Scientist: The target is a low-complexity protein from Zetaproteobacteria: MDALTISQTISEGKSIAGKDFSGLNLAGFDFSGQDLTGCNFKNSNLQGANLSNTKLNNSDLRLADMSKANLFNADLTGAKLRRANLTGSIRMGCTVKRSALKGAYIAGKTAYIEDEA

The starting binder is this nanobody: EVQLVESGGRLVRTGGSLRLSCAASGRGVILLQMGWFRQAPGKEREVVAAIDIVSGYTWHADFVKGRFTISRDNAKNTVYLQMNSLKPEDTAVYYCAAHVEDSSGRSSFYWGQGTQVTVSS

A model of the two together, with the target as the first chain:
Amino acid sequence: MDALTISQTISEGKSIAGKDFSGLNLAGFDFSGQDLTGCNFKNSNLQGANLSNTKLNNSDLRLADMSKANLFNADLTGAKLRRANLTGSIRMGCTVKRSALKGAYIAGKTAYIEDEA
Amino acid sequence: EVQLVESGGRLVRTGGSLRLSCAASGRGVILLQMGWFRQAPGKEREVVAAIDIVSGYTWHADFVKGRFTISRDNAKNTVYLQMNSLKPEDTAVYYCAAHVEDSSGRSSFYWGQGTQVTVSS
Repeated sequence: MDALTISQTISEGKSIAGKDFSGLNLAGFDFSGQDLTGCNFKNSNLQGANLSNTKLNNSDLRLADMSKANLFNADLTGAKLRRANLTGSIRMGCTVKRSALKGAYIAGKTAYIEDEA
Repeated sequence: EVQLVESGGRLVRTGGSLRLSCAASGRGVILLQMGWFRQAPGKEREVVAAIDIVSGYTWHADFVKGRFTISRDNAKNTVYLQMNSLKPEDTAVYYCAAHVEDSSGRSSFYWGQGTQVTVSS
């Protein structure tokens, strides 16, 4: 599925949940408010994308470039984020377990947030 | 718990400037990000600008690019929104928000009470 088809699908009010967007260039794309549950974004370019208020539950975001992306209020429960680039992203209101961010890049370094016992 | 206190909202003329302030206070938390959101009558709350407290990276919405600038005072956990070239469509309640982490590593998100900005034509 390419970016034009994605835009058309959204404009028609059709679901894009569970779709495979791996490796696509979606820089600056506006997904705001969409249900992206189970989507595959592995190795995609989401630089500067608007992912605010999205459901990204159980999505695969490994190796995705989400630098400068807007993830405000996004639900990342169950998302895979290893090697994702989150540098400069907005993560306020985001639902994500600390352990899920292990191996992601935040602020120019790997975001390793360890839950201390 | 975290408390966020906004200030600086008022009536200004089109083309005018305004600076909003937000002071964060709280015990046992680390501020990760702070930002400004706005809600105009009949519209949903939208992000205006944000700053990553650890790295200093800033983000600004496209609709305010070149007009609004988020900044911070590292000594006091205060963020500012400098608003230039104001337009009537910037009229909204502006909310400060903070994303924090407690000592157990758990993330929490807090809103301020809001400050009204009104831009007259």

Colleague: Every structure and binding effect we discuss is predicted by computation rather than measured.

Scientist: With each chain numbered sequentially, the first mutation is Q33->Y in the binder's CDR1. Q33 hydrogen-bonds to the backbone of target S89, R91 and M92, and rests against the latter two. What happens?

Colleague: Computed binding goes down, and the design has no reliable docking position. The rigid ring probably cannot reproduce the hydrogen bonds of glutamine's amide. The starting binder remains the parent.

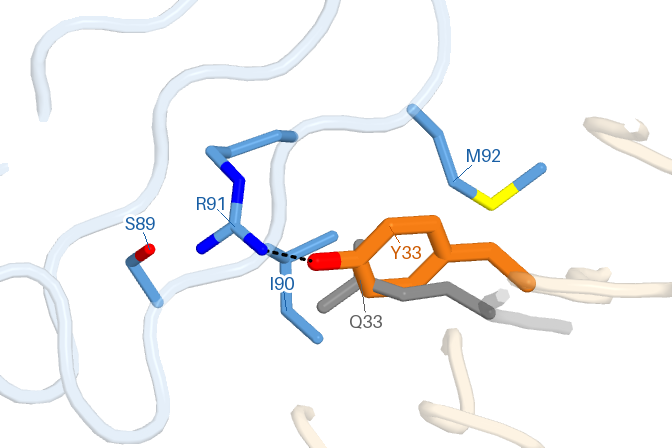
Binder Q33->Y beside target S89, R91 and M92, with the old side chain gray, the new one orange and target residues blue. In every panel, a dashed line is a polar contact in that particular model; the description keeps to bonds found in a majority of the models.

Scientist: In CDR3, binder H99 lies against target M92. What does H99->W do?

Colleague: The modelled interface improves, making this the new parent. W99 keeps the contact with target M92 and reaches G93 too. Its larger ring plausibly covers more of the methionine and the exposed backbone at the glycine.

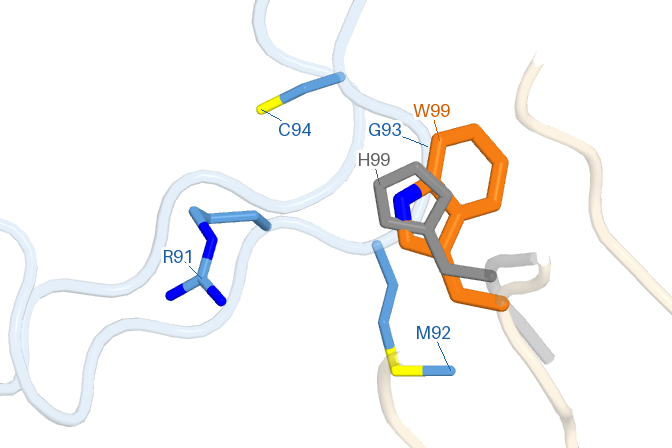
Binder H99->W near target R91, M92 and G93.

Scientist: Binder Q33 still bonds to the same target backbone and leans on M92. How about Q33->D?

Colleague: That is predicted to destabilize the complex greatly, leaving no trustworthy pose. Aspartate is shorter, charged and unable to donate a side-chain hydrogen bond, so it probably suits that backbone poorly.

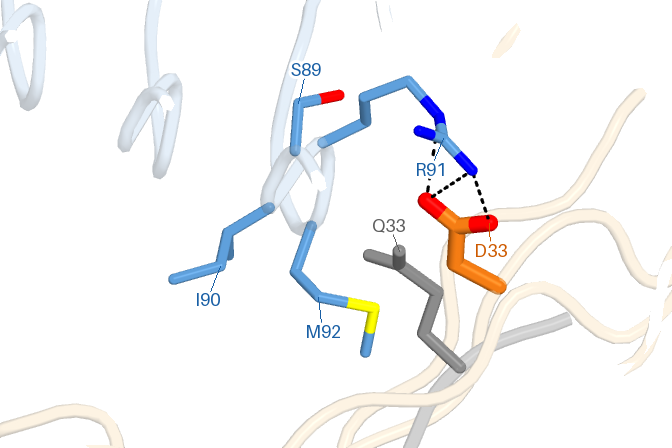
Binder Q33->D alongside target S89 through M92.

Scientist: Next is Q33->R/G35->D/F109->Y. Besides Q33's backbone bonds, this involves G35 in CDR1, which grazes target M92, and F109 in CDR3, which sits against target F72, M92 and G93.

Colleague: Computed binding goes down sharply, and the binder cannot be placed with confidence. Losing the amide while adding charges near a methionine could be responsible, but this design doesn't separate the three mutations.

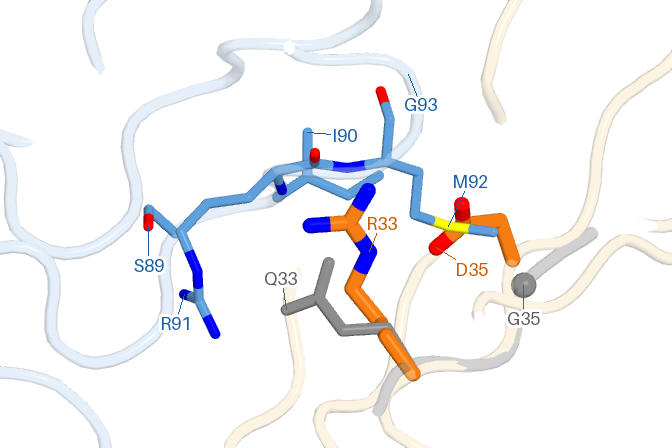
Binder Q33->R/G35->D overlaid on the parent's pose, with target S89 through G93.

Scientist: Binder A97, in CDR3, only brushes target M92. What comes of A97->W?

Colleague: The modelled interface deteriorates severely, with no convincing bound arrangement. A light contact need not mean spare room, and tryptophan may crowd the residues around target M92.

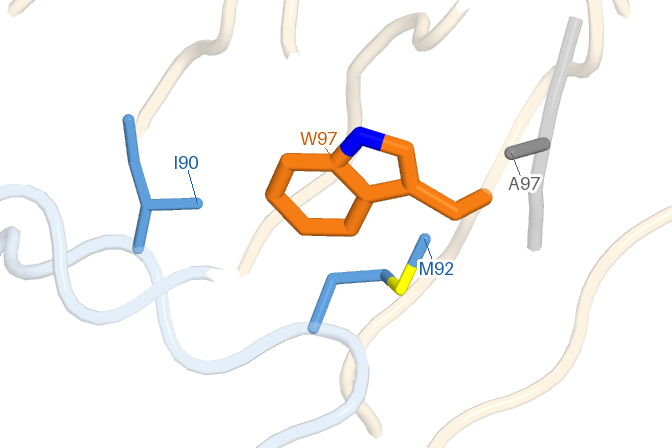
Binder A97->W with target I90 and M92.

Scientist: In CDR2, binder Y57 lies over target T87 and G88. And Y57->N?

Colleague: Computed binding goes far down, and the docking becomes uncertain. A small, polar asparagine probably cannot replace the nonpolar bulk that tyrosine supplies beside this loop.

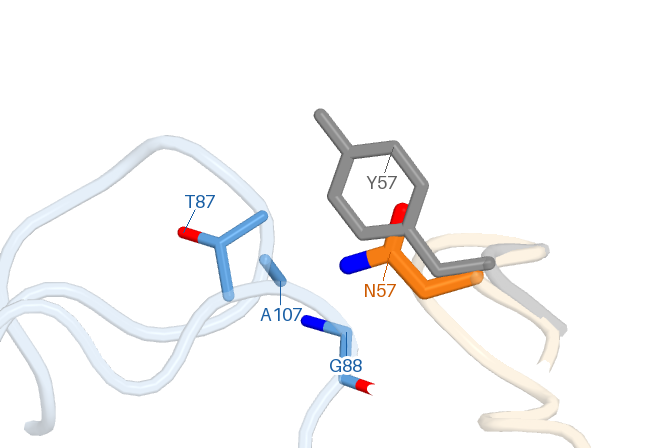
Binder Y57->N overlaid on the parent's pose, near target T87, G88 and A107.

Scientist: What about Q33->L, again replacing the binder glutamine that bonds to the backbone of target S89, R91 and M92?

Colleague: It is predicted to destabilize the complex strongly, and no dependable pose emerges. Leucine is similar in size but its side chain cannot hydrogen-bond, which suggests that filling the space is not enough.

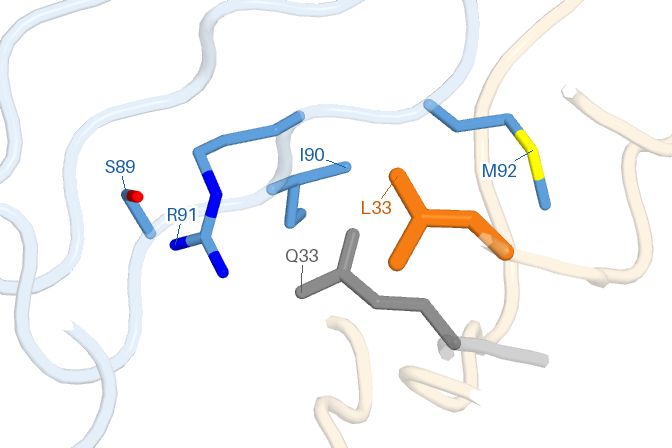
Binder Q33->L facing target S89 through M92.

Scientist: F109->L replaces the binder ring that contacts target F72, M92 and G93. How does that fare?

Colleague: Computed binding goes up, and the parent now carries both W99 and L109. The leucine itself contacts only target M92, but binder W99 gains contact with target R91, and framework W111 with target F72. The smaller side chain may let its neighbors settle closer.

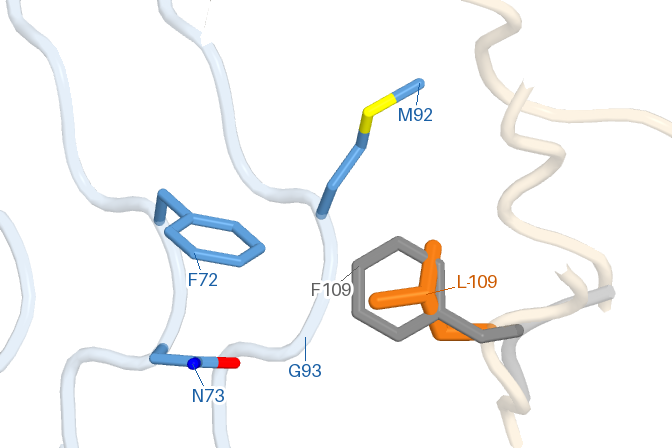
Binder F109->L near target F72, M92 and G93.

Scientist: Binder S55, in CDR2, rests on target A107. Does S55->G matter?

Colleague: Computed binding is essentially unchanged, so the parent keeps serine. Glycine hardly reaches target A107, suggesting that this contact contributes little.

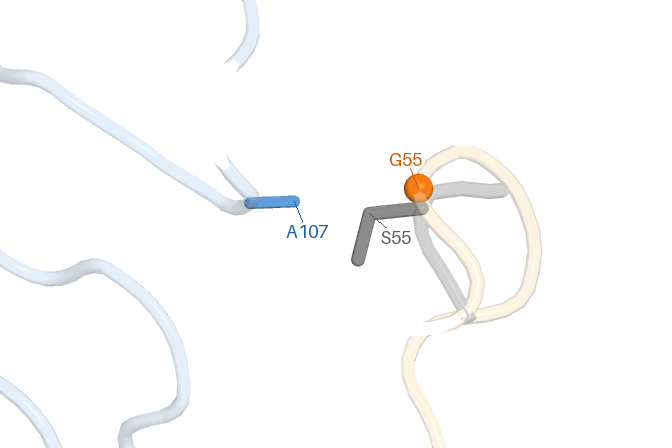
Binder S55->G beside target A107.

Scientist: Now Q33->R comes alone, at the binder position that holds the backbone of target S89, R91 and M92. What is the result?

Colleague: The modelled interface deteriorates badly, with no credible placement of the binder. Arginine can donate hydrogen bonds, but it is probably too long here, and it would bring positive charge near target R91.

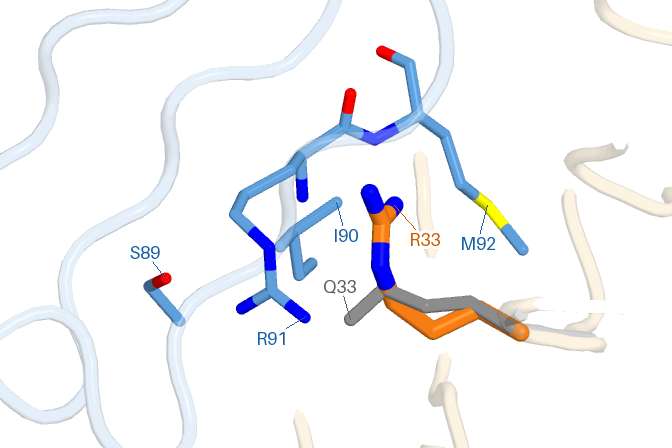
Binder Q33->R overlaid on the parent's pose, with target S89 through M92.

Scientist: Consider W59->K/S104->M/G105->P. W59, in CDR2, bonds to the backbone of target K68 and lies against K68, N70 and I90. Binder S104 and G105, in CDR3, just skim target R98.

Colleague: Together they are predicted to destabilize the complex severely, and the pose is unresolved. Lysine might lose the ring's packing and repel target K68, while proline might distort CDR3. The blame can't be assigned to one mutation.

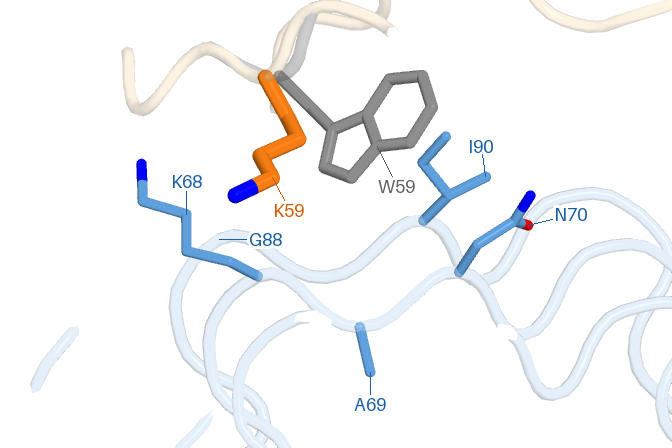
Binder W59->K overlaid on the parent's pose, near target K68, N70 and I90.

Scientist: W59->I/W99->T/E101->Y changes that same tryptophan by target K68, N70 and I90. It also replaces W99, which bonds to target R91's backbone and covers R91 through G93, and CDR3's E101, which forms a salt bridge with target R98. What follows?

Colleague: Computed binding goes down steeply, and the binder shifts. Its I59 contacts target G88 and I90, its T99 only target M92, and its Y101 meets target R98 without a charge pair. The lost hydrogen bonds, ring surface and salt bridge probably add up.

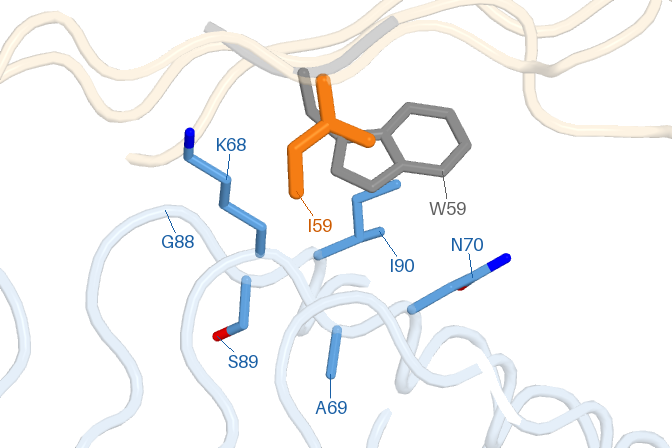
Binder W59->I with target K68, N70, G88 and I90.

Scientist: And W99->P alone, at the binder ring spanning target R91, M92 and G93?

Colleague: The modelled interface deteriorates greatly, and the pose moves. Proline touches only target M92. Binder Q33 and E101 gain packing against target R91 and R98 respectively, but framework V47 loses target I90. Proline lacks the ring's reach and hydrogen-bond donor, and may also bend CDR3.

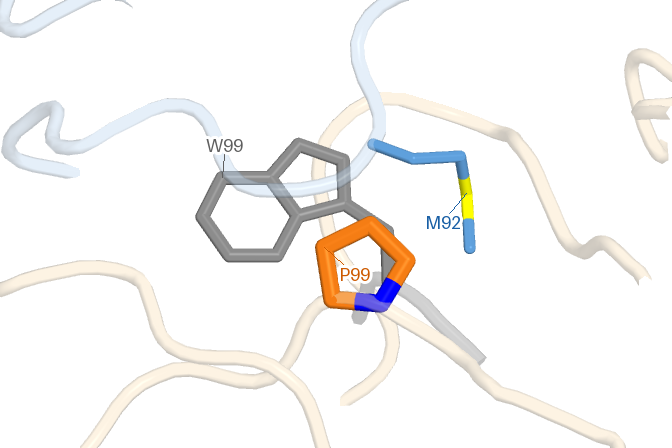
Binder W99->P beside target M92, with the parent overlaid on the new pose.

Scientist: What does W59->D do, given the binder tryptophan's contacts with target K68, N70 and I90?

Colleague: It sends computed binding far down, with no well-defined pose. Although target K68 is positively charged, this site seems to need nonpolar surface against target I90, which aspartate can hardly offer.

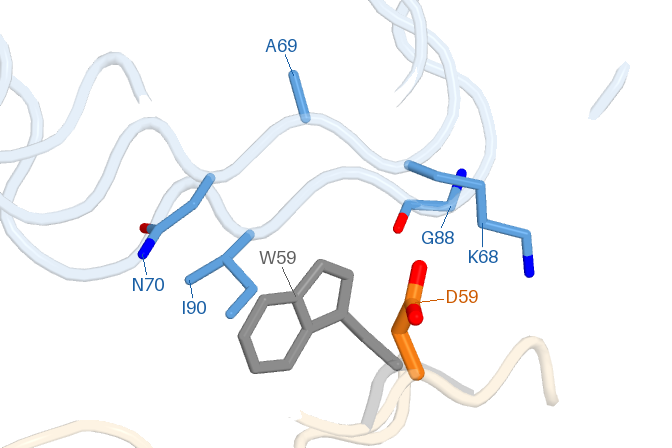
Binder W59->D overlaid on the parent's pose, by target K68, N70 and I90.

Scientist: Take Q33->E/V54->F/W99->Q. Binder Q33 bonds to the backbone of target S89, R91 and M92, and binder W99 covers target R91 through G93. V54, in CDR2, has no consistent contact.

Colleague: The combination is predicted to destabilize the complex. Binder E33 keeps backbone bonds to target R91 and M92 and adds a salt bridge with R91, but loses S89. Binder Q99 touches target M92 and bonds to G93's backbone, while binder F54 finds no lasting partner. The new polar contacts apparently don't repay the lost amide and ring.

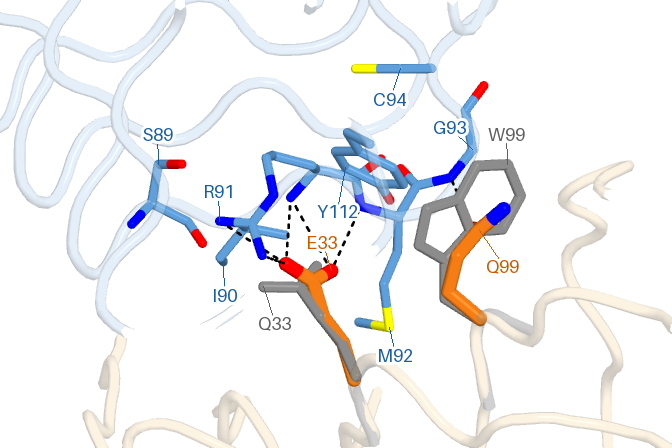
Binder Q33->E/W99->Q along target S89 through C94.

Scientist: D52->L/S55->N/Y57->N lies entirely in CDR2. The aspartate forms a salt bridge with target R91, the serine touches target A107, and the tyrosine covers target T87 and G88. How does it do?

Colleague: The modelled interface deteriorates drastically. None of the new residues holds a steady contact, and binder Q33 loses its bond to target M92's backbone. Y57->N is already costly alone in an earlier parent, and removing the salt bridge probably hurts too.

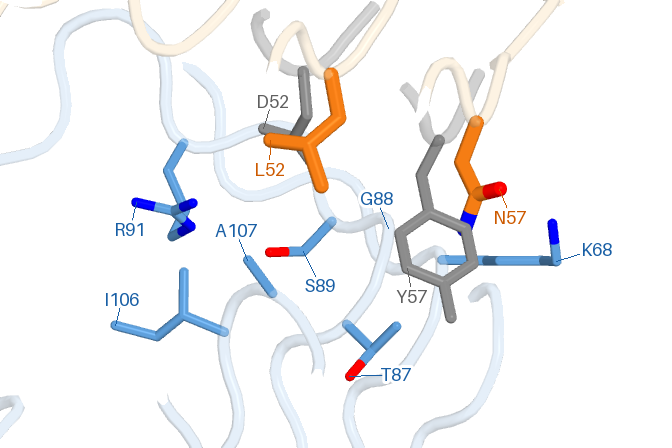
Binder D52->L/Y57->N near target T87, G88 and R91.

Scientist: What about V54->P/S55->N/Y57->I? The binder's valine has no regular partner, its serine meets target A107, and its tyrosine meets target T87 and G88.

Colleague: This is predicted to stabilize the complex, so all three mutations join the parent. The contacts don't explain why: the proline has no regular partner either, the asparagine just brushes target I106 and A107, and the isoleucine grazes target T87 and G88. Proline may stiffen CDR2, and isoleucine may retain nonpolar bulk that asparagine lacks at 57, but no single mutation can take the credit.

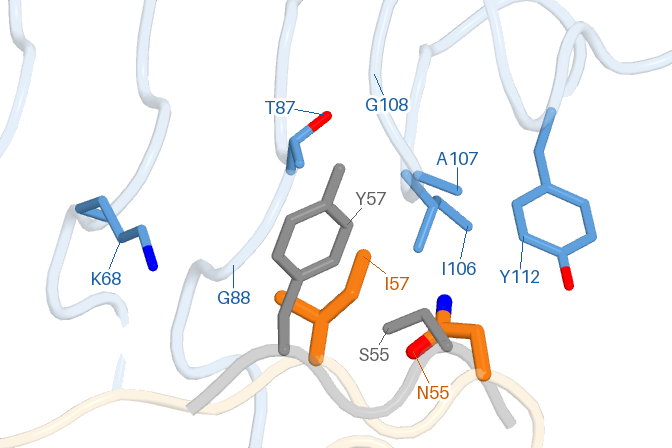
Binder S55->N/Y57->I near target T87, G88, I106 and A107.

Scientist: In this parent, W59 bonds to target K68's backbone and lies against K68 and I90. What does W59->I do by itself?

Colleague: Computed binding goes down, so tryptophan stays. Isoleucine contacts target G88 and I90 but gives up K68. Its nonpolar surface may be why a pose survives, unlike with aspartate, yet it cannot replace the hydrogen bond.

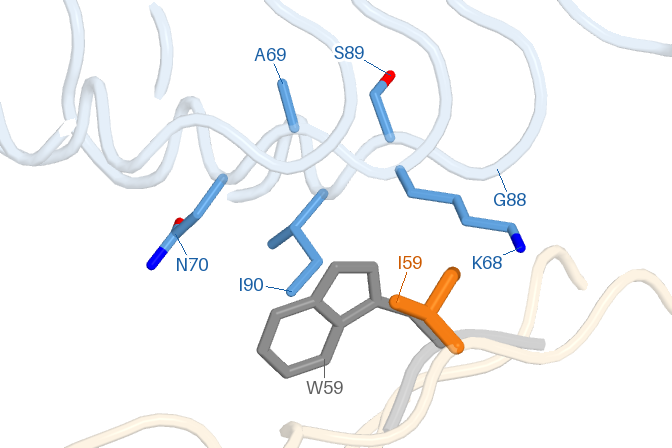
Binder W59->I beside target K68, G88 and I90.

Scientist: Which design is best overall?

Colleague: The one carrying V54->P/S55->N/Y57->I/H99->W/F109->L. Its computed binding is far above the starting binder's, and its interface is confidently predicted: EVQLVESGGRLVRTGGSLRLSCAASGRGVILLQMGWFRQAPGKEREVVAAIDIPNGITWHADFVKGRFTISRDNAKNTVYLQMNSLKPEDTAVYYCAAWVEDSSGRSSLYWGQGTQVTVSS

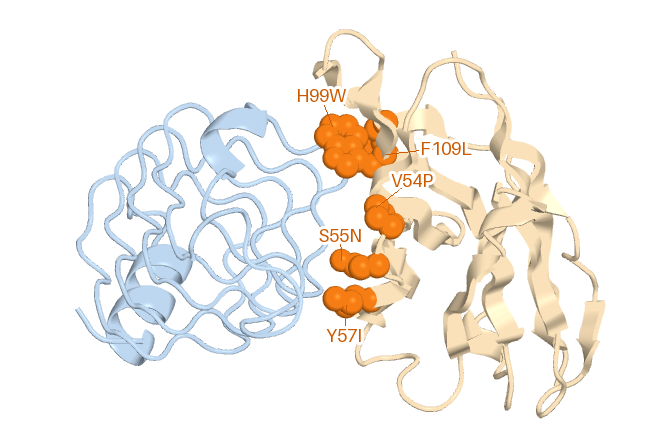
The whole final complex, with the target pale blue, the binder pale orange and side chains that differ from the start as orange spheres.

Scientist: So what does this target want from a binder?

Colleague: The predictions favor hydrogen bonds to the target backbone at S89, R91 and M92, with nonpolar side chains around them. Binder Q33 supplies those bonds, and no replacement tried matches it. Around target M92, the favored binder residues are a broad tryptophan at 99, leucine over phenylalanine at 109, and framework F37. Binder F37 and W111 cover target F72, while binder V47, A50 and W59 gather around target I90. That tryptophan and the backbone of binder T58 also hydrogen-bond to target K68.

Acidic binder residues at 52 and 101 pair with target R91 and R98, though neither is mutated alone. Binder positions 54, 55 and 57 allow some change, with proline, asparagine and isoleucine favored as a set. The predictions argue against replacing binder Q33, shrinking W59 or W99, putting tryptophan's bulk at 97, or placing asparagine at 57.